User: The target is an Xcc1710-like domain-containing protein from Aestuariivirga, possibly just one domain: MSHRGPILALPSGIYAWNIDPLALAPADFSMVITEKAEIDLFLIGMGPEMARPPKPVRAALEAAGIMYDPMATGHAVSTYNLLLEEKRRVAAALIAVDFAA
The starting nanobody is: QVQLQESGGGSVQAGGSLTLSCAASGYTSSIFMMGWFRQAPGKENEGVAAILGSAGLRTYADSVKGRFTISRDNAKDTVYLRMNSLKPEDTAIYYCASKSIPGPYFEGYDYWGQGTQVTVSS

Folding the sequences together gives this model.
């Protein structure tokens, strides 16, 4: 069992995230912004290594008032699972990586 | 075409622990998410826990958070539900299920196991 495409984990469910990882744009985060009232922290898994989201994306998230934290995708998964166990309202966007766990 | 087989059910006293296993076979590359559901006598089926097949993200029903842990092995074709601090209200038939399509955490499950009984006596 595996699926390696980009993923959004939102309060409503887990969805395939249909994006170009090399060209992230503000519109790619519209689903997250729609559910922002149910999210305390939004984790962004940027791939195998930590990377900064593009400036237009950062500006859109900041304008929406979303607390976000970019990191490597593996770290985002671990942090998400930990925060969920602490009953925190966490969302995640994960860019596709090799999940050979 | 995915086949699911649960094991590990049984009887235990309140406060006890059990671990359920679910082995997936067949077209397991199609699995997006696997989950555990339960149905107590006279009650509707309810979602308990689920895990994303590729990334291992997890979710839990509020009634089991902190007591139950879903996990998978390195082969990723077997999922476990470790149930601690069991209560009589956890008594149910537990079903493993899988879904191939993204969506709400406890909806749209396509394939189901036959179920395993868990009984918690006071």
């Amino acid at each position: 069992m595996s699926h390696r495409g980009p993923i959004l984990a939102l309060p409503s469910g887990i969805y395939a995230w249909n994006i170009d990882p090399l060209a992230l744009a503000p519109a790619d985060f519209s689903m997250v912004i729609t559910e922002k009232a149910e999210i305390d922290l939004f984790l962004i898994g940027m791939g195998p290594e930590m990377a900064r989201p593009p400036k237009p994306v950062r500006a859109a998230l900041e304008a929406a008032g979303i607390m976000y934290d970019p990191m490597a995708t593996g770290h985002a998964v671990s942090t998400y699972n930990l925060l969920l166990e602490e009953k925190r309202r966490v969302a995640a966007a994960l860019i596709a990586v090799d999940f050979a766990a | 075409q995915v086949q699911l087989q649960e094991s590990g059910g049984g009887s235990v006293q309140a406060g006890g622990s059990l671990t359920l296993s679910c082995a997936a076979s067949g077209y397991t590359s199609s699995i997006f998410m696997m989950g555990w559901f339960r149905q107590a006598p006279g009650k509707e089926n309810e979602g308990v826990a689920a895990i994303l097949g590729s990334a291992g993200l997890r979710t839990y029903a509020d009634s089991v958070k902190g007591r139950f842990t879903i996990s998978r092995d390195n082969a990723k074709d077997t999922v476990y539900l470790r149930m601690n601090s069991l209560k009589p209200e956890d008594t149910a038939i537990y079903y493993c299920a899988s879904k191939s399509i993204p969506g709400p955490y406890f909806e749209g499950y396509d394939y189901w196991g036959q179920g395993t009984q868990v009984t918690v006596s006071s």
Where do they meet?

Model: Numbering each chain sequentially, binder CDR3 lies along the target's L10–Y15 loop and strand, and CDR1 meets target H3 and I14. CDR2 reaches the helix bearing target V77, Y80 and N81. All structures and binding effects here are computed, not measured.

User: Should I expect T28S, M34L and T59R together to change binding?

Model: Yes, the prediction is for the worse. Binder positions 28 and 34 have no steady contact before or after. T59 grazes target L84, and arginine only adds glancing contact with P11 and Y80, so the contacts don't explain the loss.

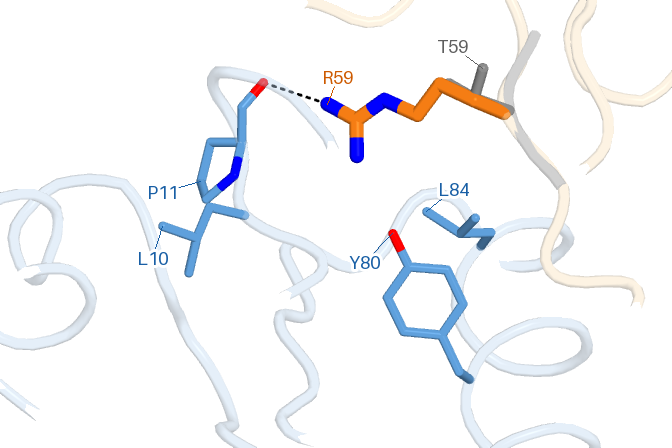
T59R near target P11, Y80 and L84, with the old side chain gray, the new one orange and target residues blue. In every panel, a dashed line is a polar contact in that particular model; the description keeps to bonds found in a majority of the models.

User: Do S54R, A55G and G103Q make the association less stable?

Model: Yes, far less in the prediction, which finds no reliable binding mode. Binder S54 and A55 originally rest on target F99, while G103 hydrogen-bonds to target I14, backbone to backbone. Any of the three could be responsible.

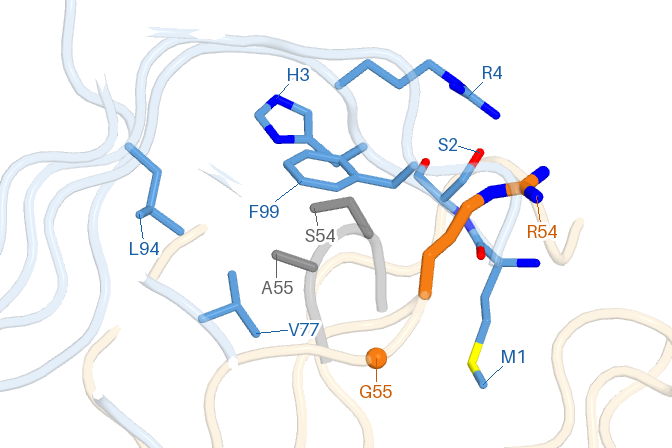
S54R and A55G laid onto the incumbent's pose, near target H3, R4 and F99.

User: What is the net effect of S54F alone?

Model: Essentially none is predicted. The ring keeps serine's contact with target F99 and adds H3 and R4, but the extra contact brings no evident gain. The starting design remains the incumbent.

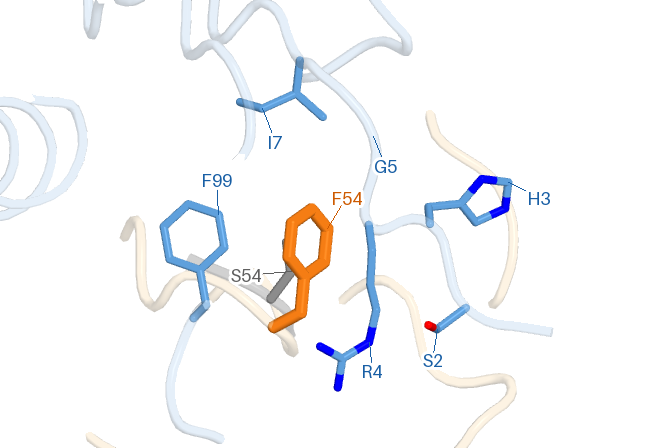
S54F near target H3, R4 and F99.

User: Is R58K beneficial, detrimental or neutral?

Model: Beneficial, as modelled, so it is carried forward. Both residues are positive, lie against target N81 and hydrogen-bond to it through their backbone. These unchanged contacts leave the gain unexplained.

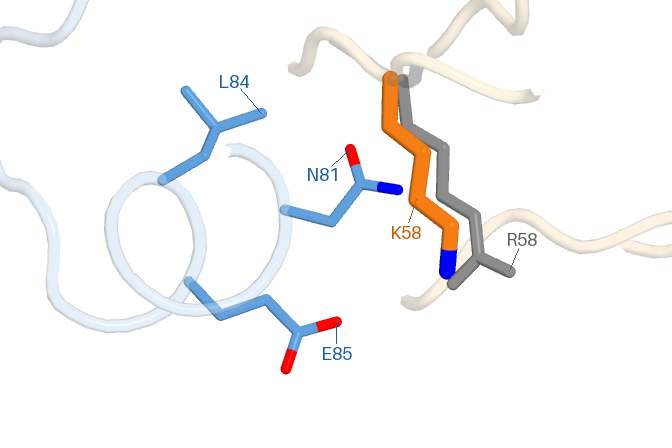
R58K near target N81, L84 and E85.

User: Does the F32G mutant bind less well than the incumbent?

Model: Yes, far less well by prediction. The CDR1 ring rests on target H3 and I14, whereas glycine holds no steady contact, and binder M33 loses I14 too. Removing the ring probably uncovers a hydrophobic patch.

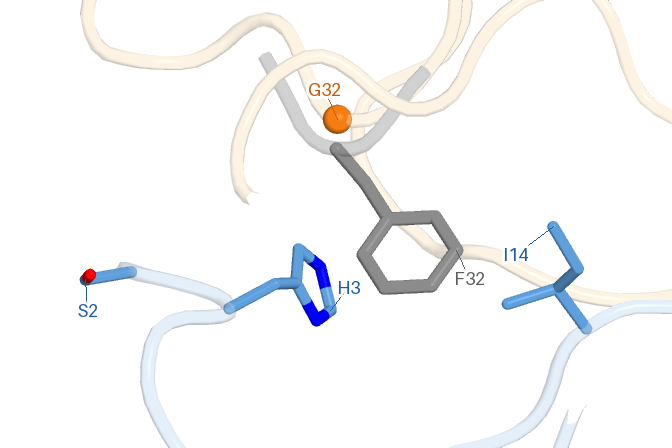
F32G near target S2, H3 and I14.

User: Should I expect S54F, A55I and Y105N to leave binding intact?

Model: Expect a change for the better, and all three join the incumbent. Light contacts at binder 54 and 55 become firmer, with F54 against target R4 and V97, and I55 against V77 and V97. Binder Y105 hydrogen-bonds to the backbone of target L10 and G13; the smaller N105 bonds to that of P11 and S12 instead. Hydrophobic packing and polar loop pairing may both help, but the credit can't be divided.

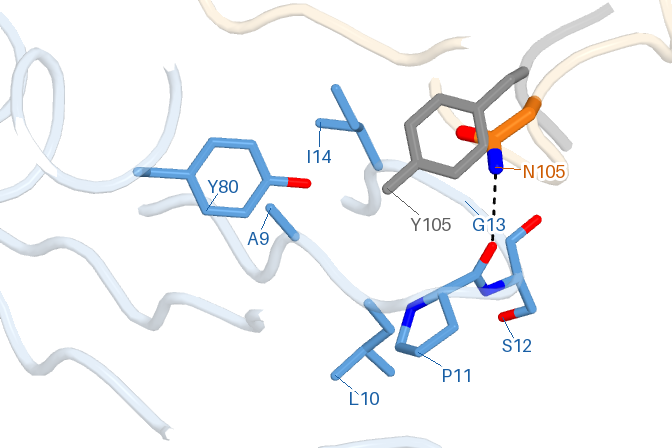
Y105N beside the target's L10–I14 segment and Y80.

User: Does P102Y destabilize the association?

Model: Yes, severely in the model, with no dependable pose left. Binder P102 nestles against target H3, Y15 and A16. Tyrosine may be too large there, or CDR3 may need proline's rigidity.

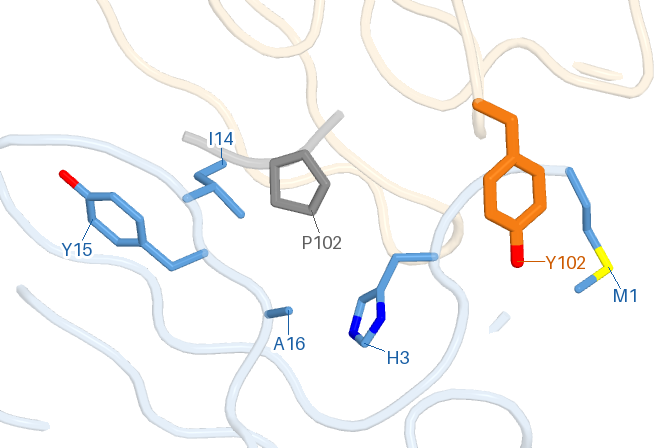
P102Y laid onto the incumbent's pose, near target H3, Y15 and A16.

User: What does P104R do to binding overall?

Model: It gives a predicted net gain and is kept. Arginine, like proline, only brushes target S12, G13 and Y15. Binder N105 gains packing against target S12, so the benefit may come indirectly through loop shape.

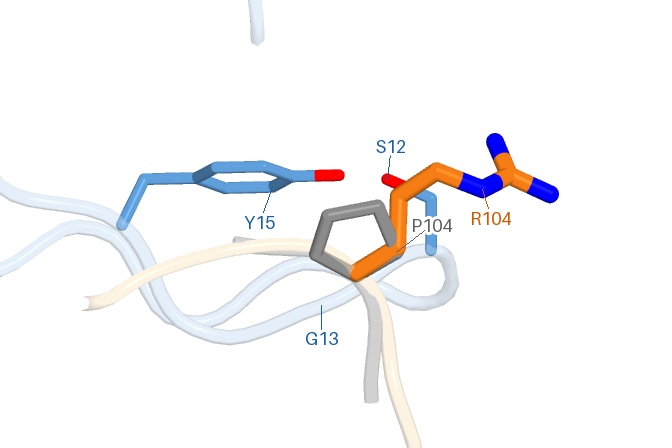
P104R near target S12, G13 and Y15.

User: Which label fits I55S: beneficial, detrimental or neutral?

Model: Strongly detrimental, as computed. Isoleucine sits against target V97, while serine merely skims I7 and V77. Binder F32 and F54 also lose target I7. A small polar group seems a poor match for this hydrophobic surface.

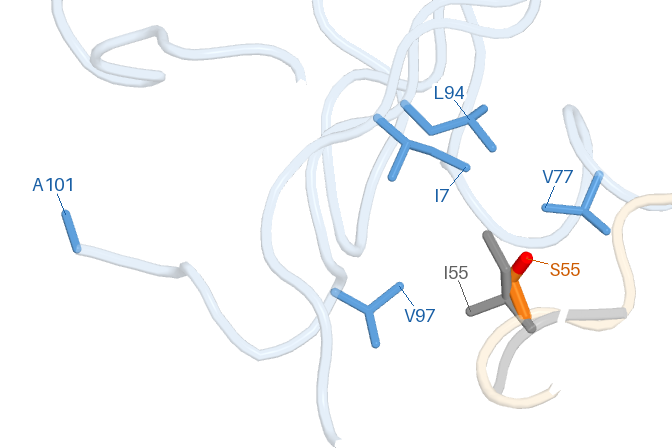
I55S near target I7, V77 and V97.

User: Does the F54G, I55A, N105F mutant bind less well?

Model: Yes, predicted binding is much weaker. Binder 54 gives up target R4, I7 and V97, and binder 55 trades V97 for F99. F105 keeps the backbone bond to target S12 but loses the bond to P11. CDR1's hydrogen bonds to target S2 also disappear. With losses in every loop, no single mutation can be blamed.

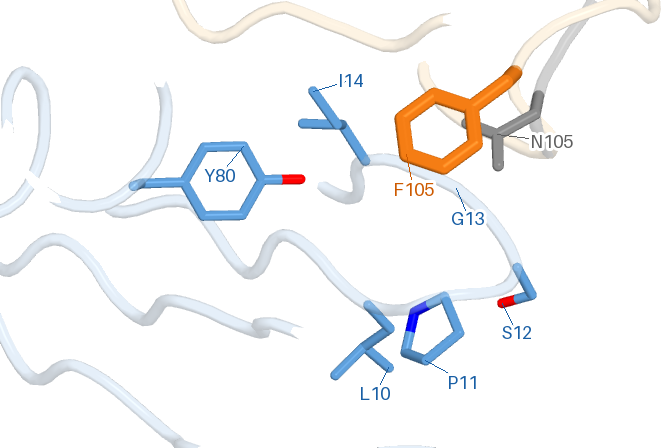
N105F beside the target's L10–I14 segment.

User: Should I expect F32W, F54A and I55Y to alter binding?

Model: Expect it to worsen. Binder W32 leaves target H3, reaches Y15 and A16, and hydrogen-bonds to the I14 backbone. Binder A54 loses target I7 and V97, while Y55 swaps V97 for I7, V77 and L94. The larger rings apparently fail to offset the lost contacts, which include CDR1's bonds to target S2.

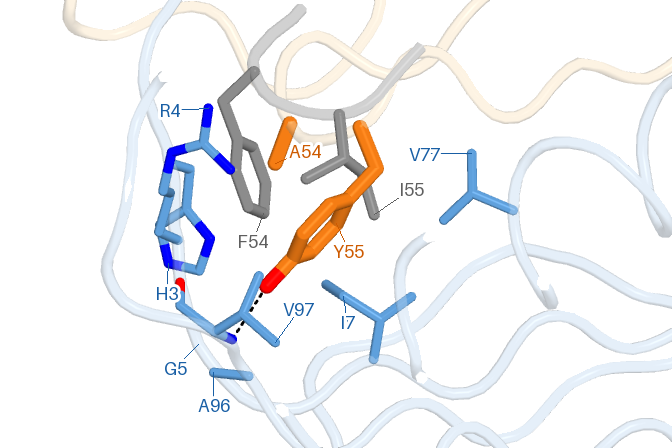
I55Y and F54A near target R4, I7, V77 and V97.

User: Is the complex less stable with R104G?

Model: Yes, much less, according to the model. Position 104 keeps its faint contacts, but binder N105 loses its hydrogen bonds to target P11 and S12, bonding to the I14 backbone instead. Glycine probably loosens a loop that proline or arginine holds in place.

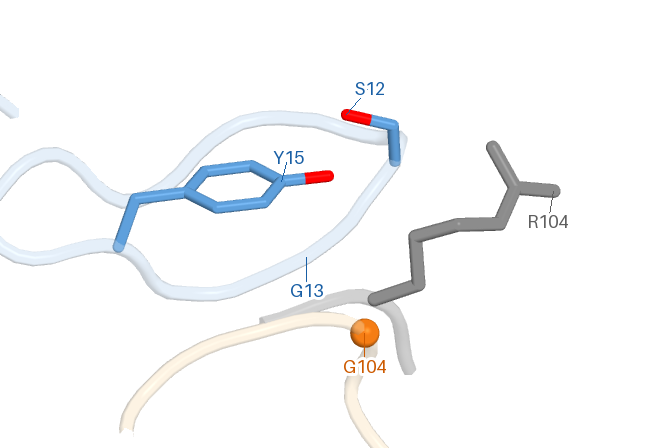
R104G near target S12, G13 and Y15.

User: What is the net effect of G103D?

Model: A large predicted loss, with no trustworthy pose. Binder G103 pairs its backbone with target I14, and such a close approach may leave no room for a side chain. That would also fit the earlier mutant containing G103Q.

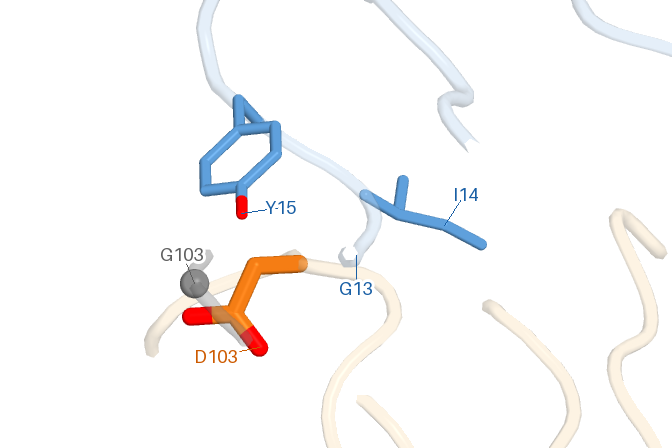
G103D laid onto the incumbent's pose, near target G13, I14 and Y15.

User: How would you label F54L?

Model: Highly detrimental in the prediction. Leucine shifts to target M1 and S2, abandoning R4, I7 and V97. Hydrophobicity alone seems insufficient. Although F54 adds little to the starting design, its broad ring appears important in the incumbent's arrangement.

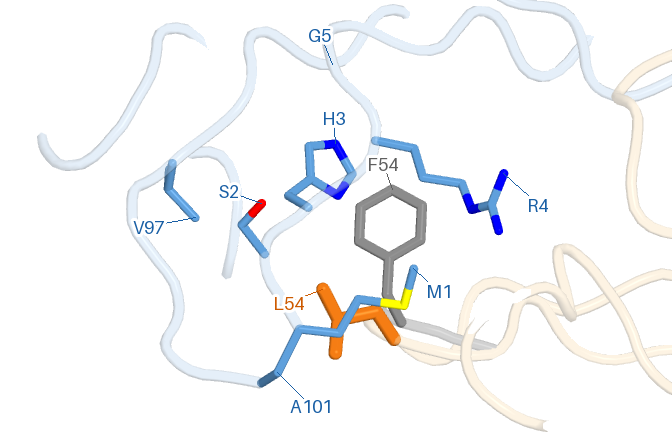
F54L near target M1, S2, R4 and V97.

User: Does N105F alone bind less well than the incumbent?

Model: Yes, computed binding falls sharply. Phenylalanine lies against target S12, G13 and I14, but asparagine's hydrogen bonds to P11 and S12 are gone. Both tyrosine and asparagine can bond to this loop's backbone through their side chains, so the missing polar group is a plausible cause.

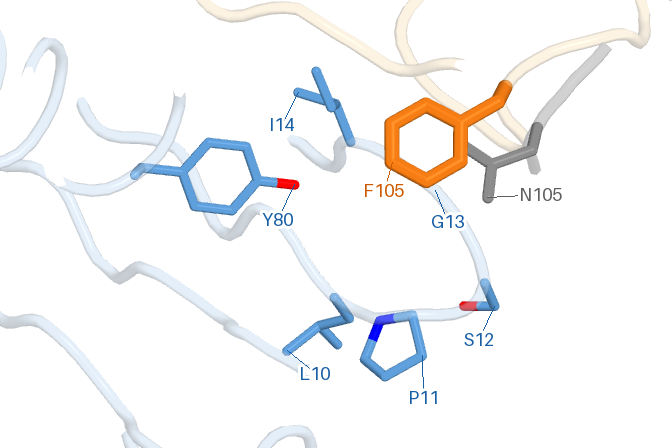
N105F near target P11, S12, G13 and I14.

User: Should I expect L52Q, L57I and K58R to preserve binding?

Model: No, expect weaker binding. Binder Q52 brings a polar group against target I7, which leucine only grazes. I57 retains target V77, Y80 and L94 and adds I14, while binder I55 slips off V97. R58 keeps the incumbent's N81 contacts and its salt bridge to target E85. Reversing the favorable R58K may contribute, but the cause isn't isolated.

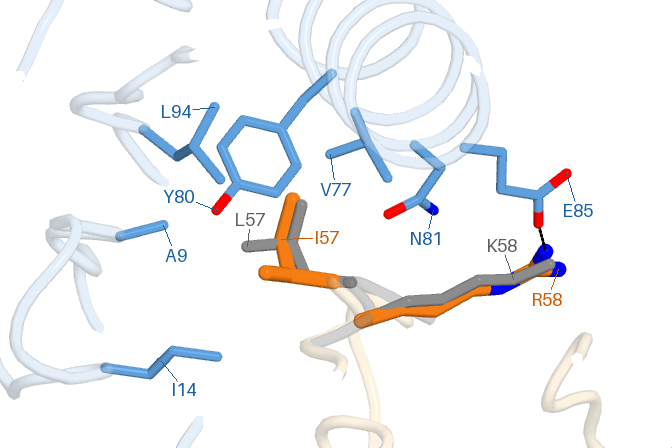
L57I and K58R near target V77, Y80, N81, E85 and L94.

User: Does P102T make the association less stable?

Model: Yes, far less by prediction, and no convincing pose emerges to replace proline's fit against target H3, Y15 and A16. Threonine is small, so bulk alone can't explain both replacements. Proline's backbone constraint probably matters.

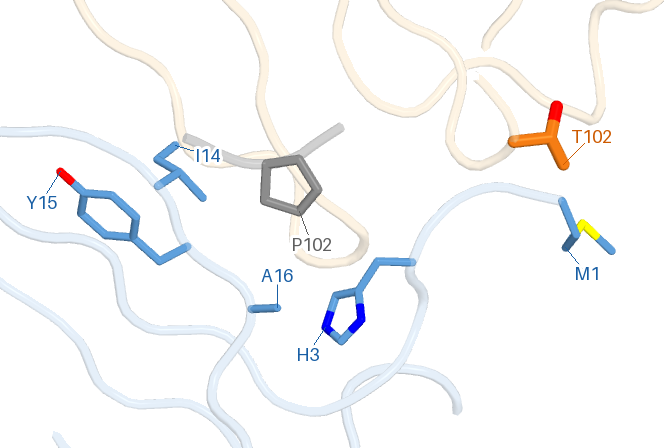
P102T laid onto the incumbent's pose, near target H3, Y15 and A16.

User: Which design comes out best?

Model: The one carrying S54F, A55I, R58K, P104R and Y105N. It is predicted to bind far better than the start, with a confidently modelled interface: QVQLQESGGGSVQAGGSLTLSCAASGYTSSIFMMGWFRQAPGKENEGVAAILGFIGLKTYADSVKGRFTISRDNAKDTVYLRMNSLKPEDTAIYYCASKSIPGRNFEGYDYWGQGTQVTVSS

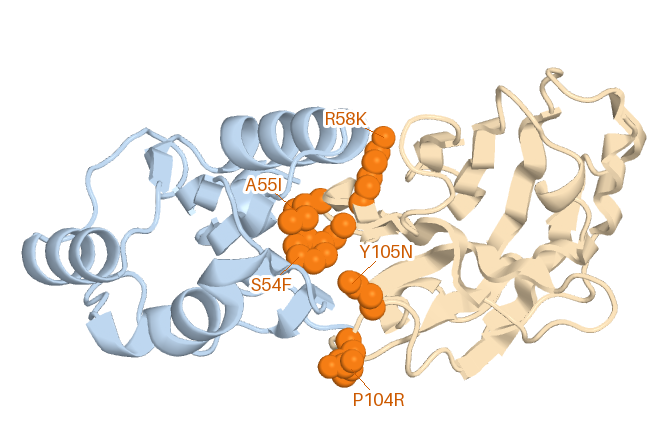
The whole final complex, target pale blue and binder pale orange, with side chains that differ from the start as orange spheres.

User: What does this target want from a binder?

Model: The predictions favor hydrophobic cover for target I7, I14 and V97, supplied by aromatic binder F32 and F54 and branched I55. On the target helix, binder L57 covers V77 and Y80, while K58, preferred over arginine, engages N81 and E85.

Along target P11–A16, they favor a precisely shaped CDR3: rigid P102, G103 for backbone pairing, arginine at 104, and a hydrogen-bonding side chain such as asparagine at 105.

They disfavor replacing P102 or G103, shrinking the side chains at 32, 54 or 55, and putting glycine at 104 or phenylalanine at 105.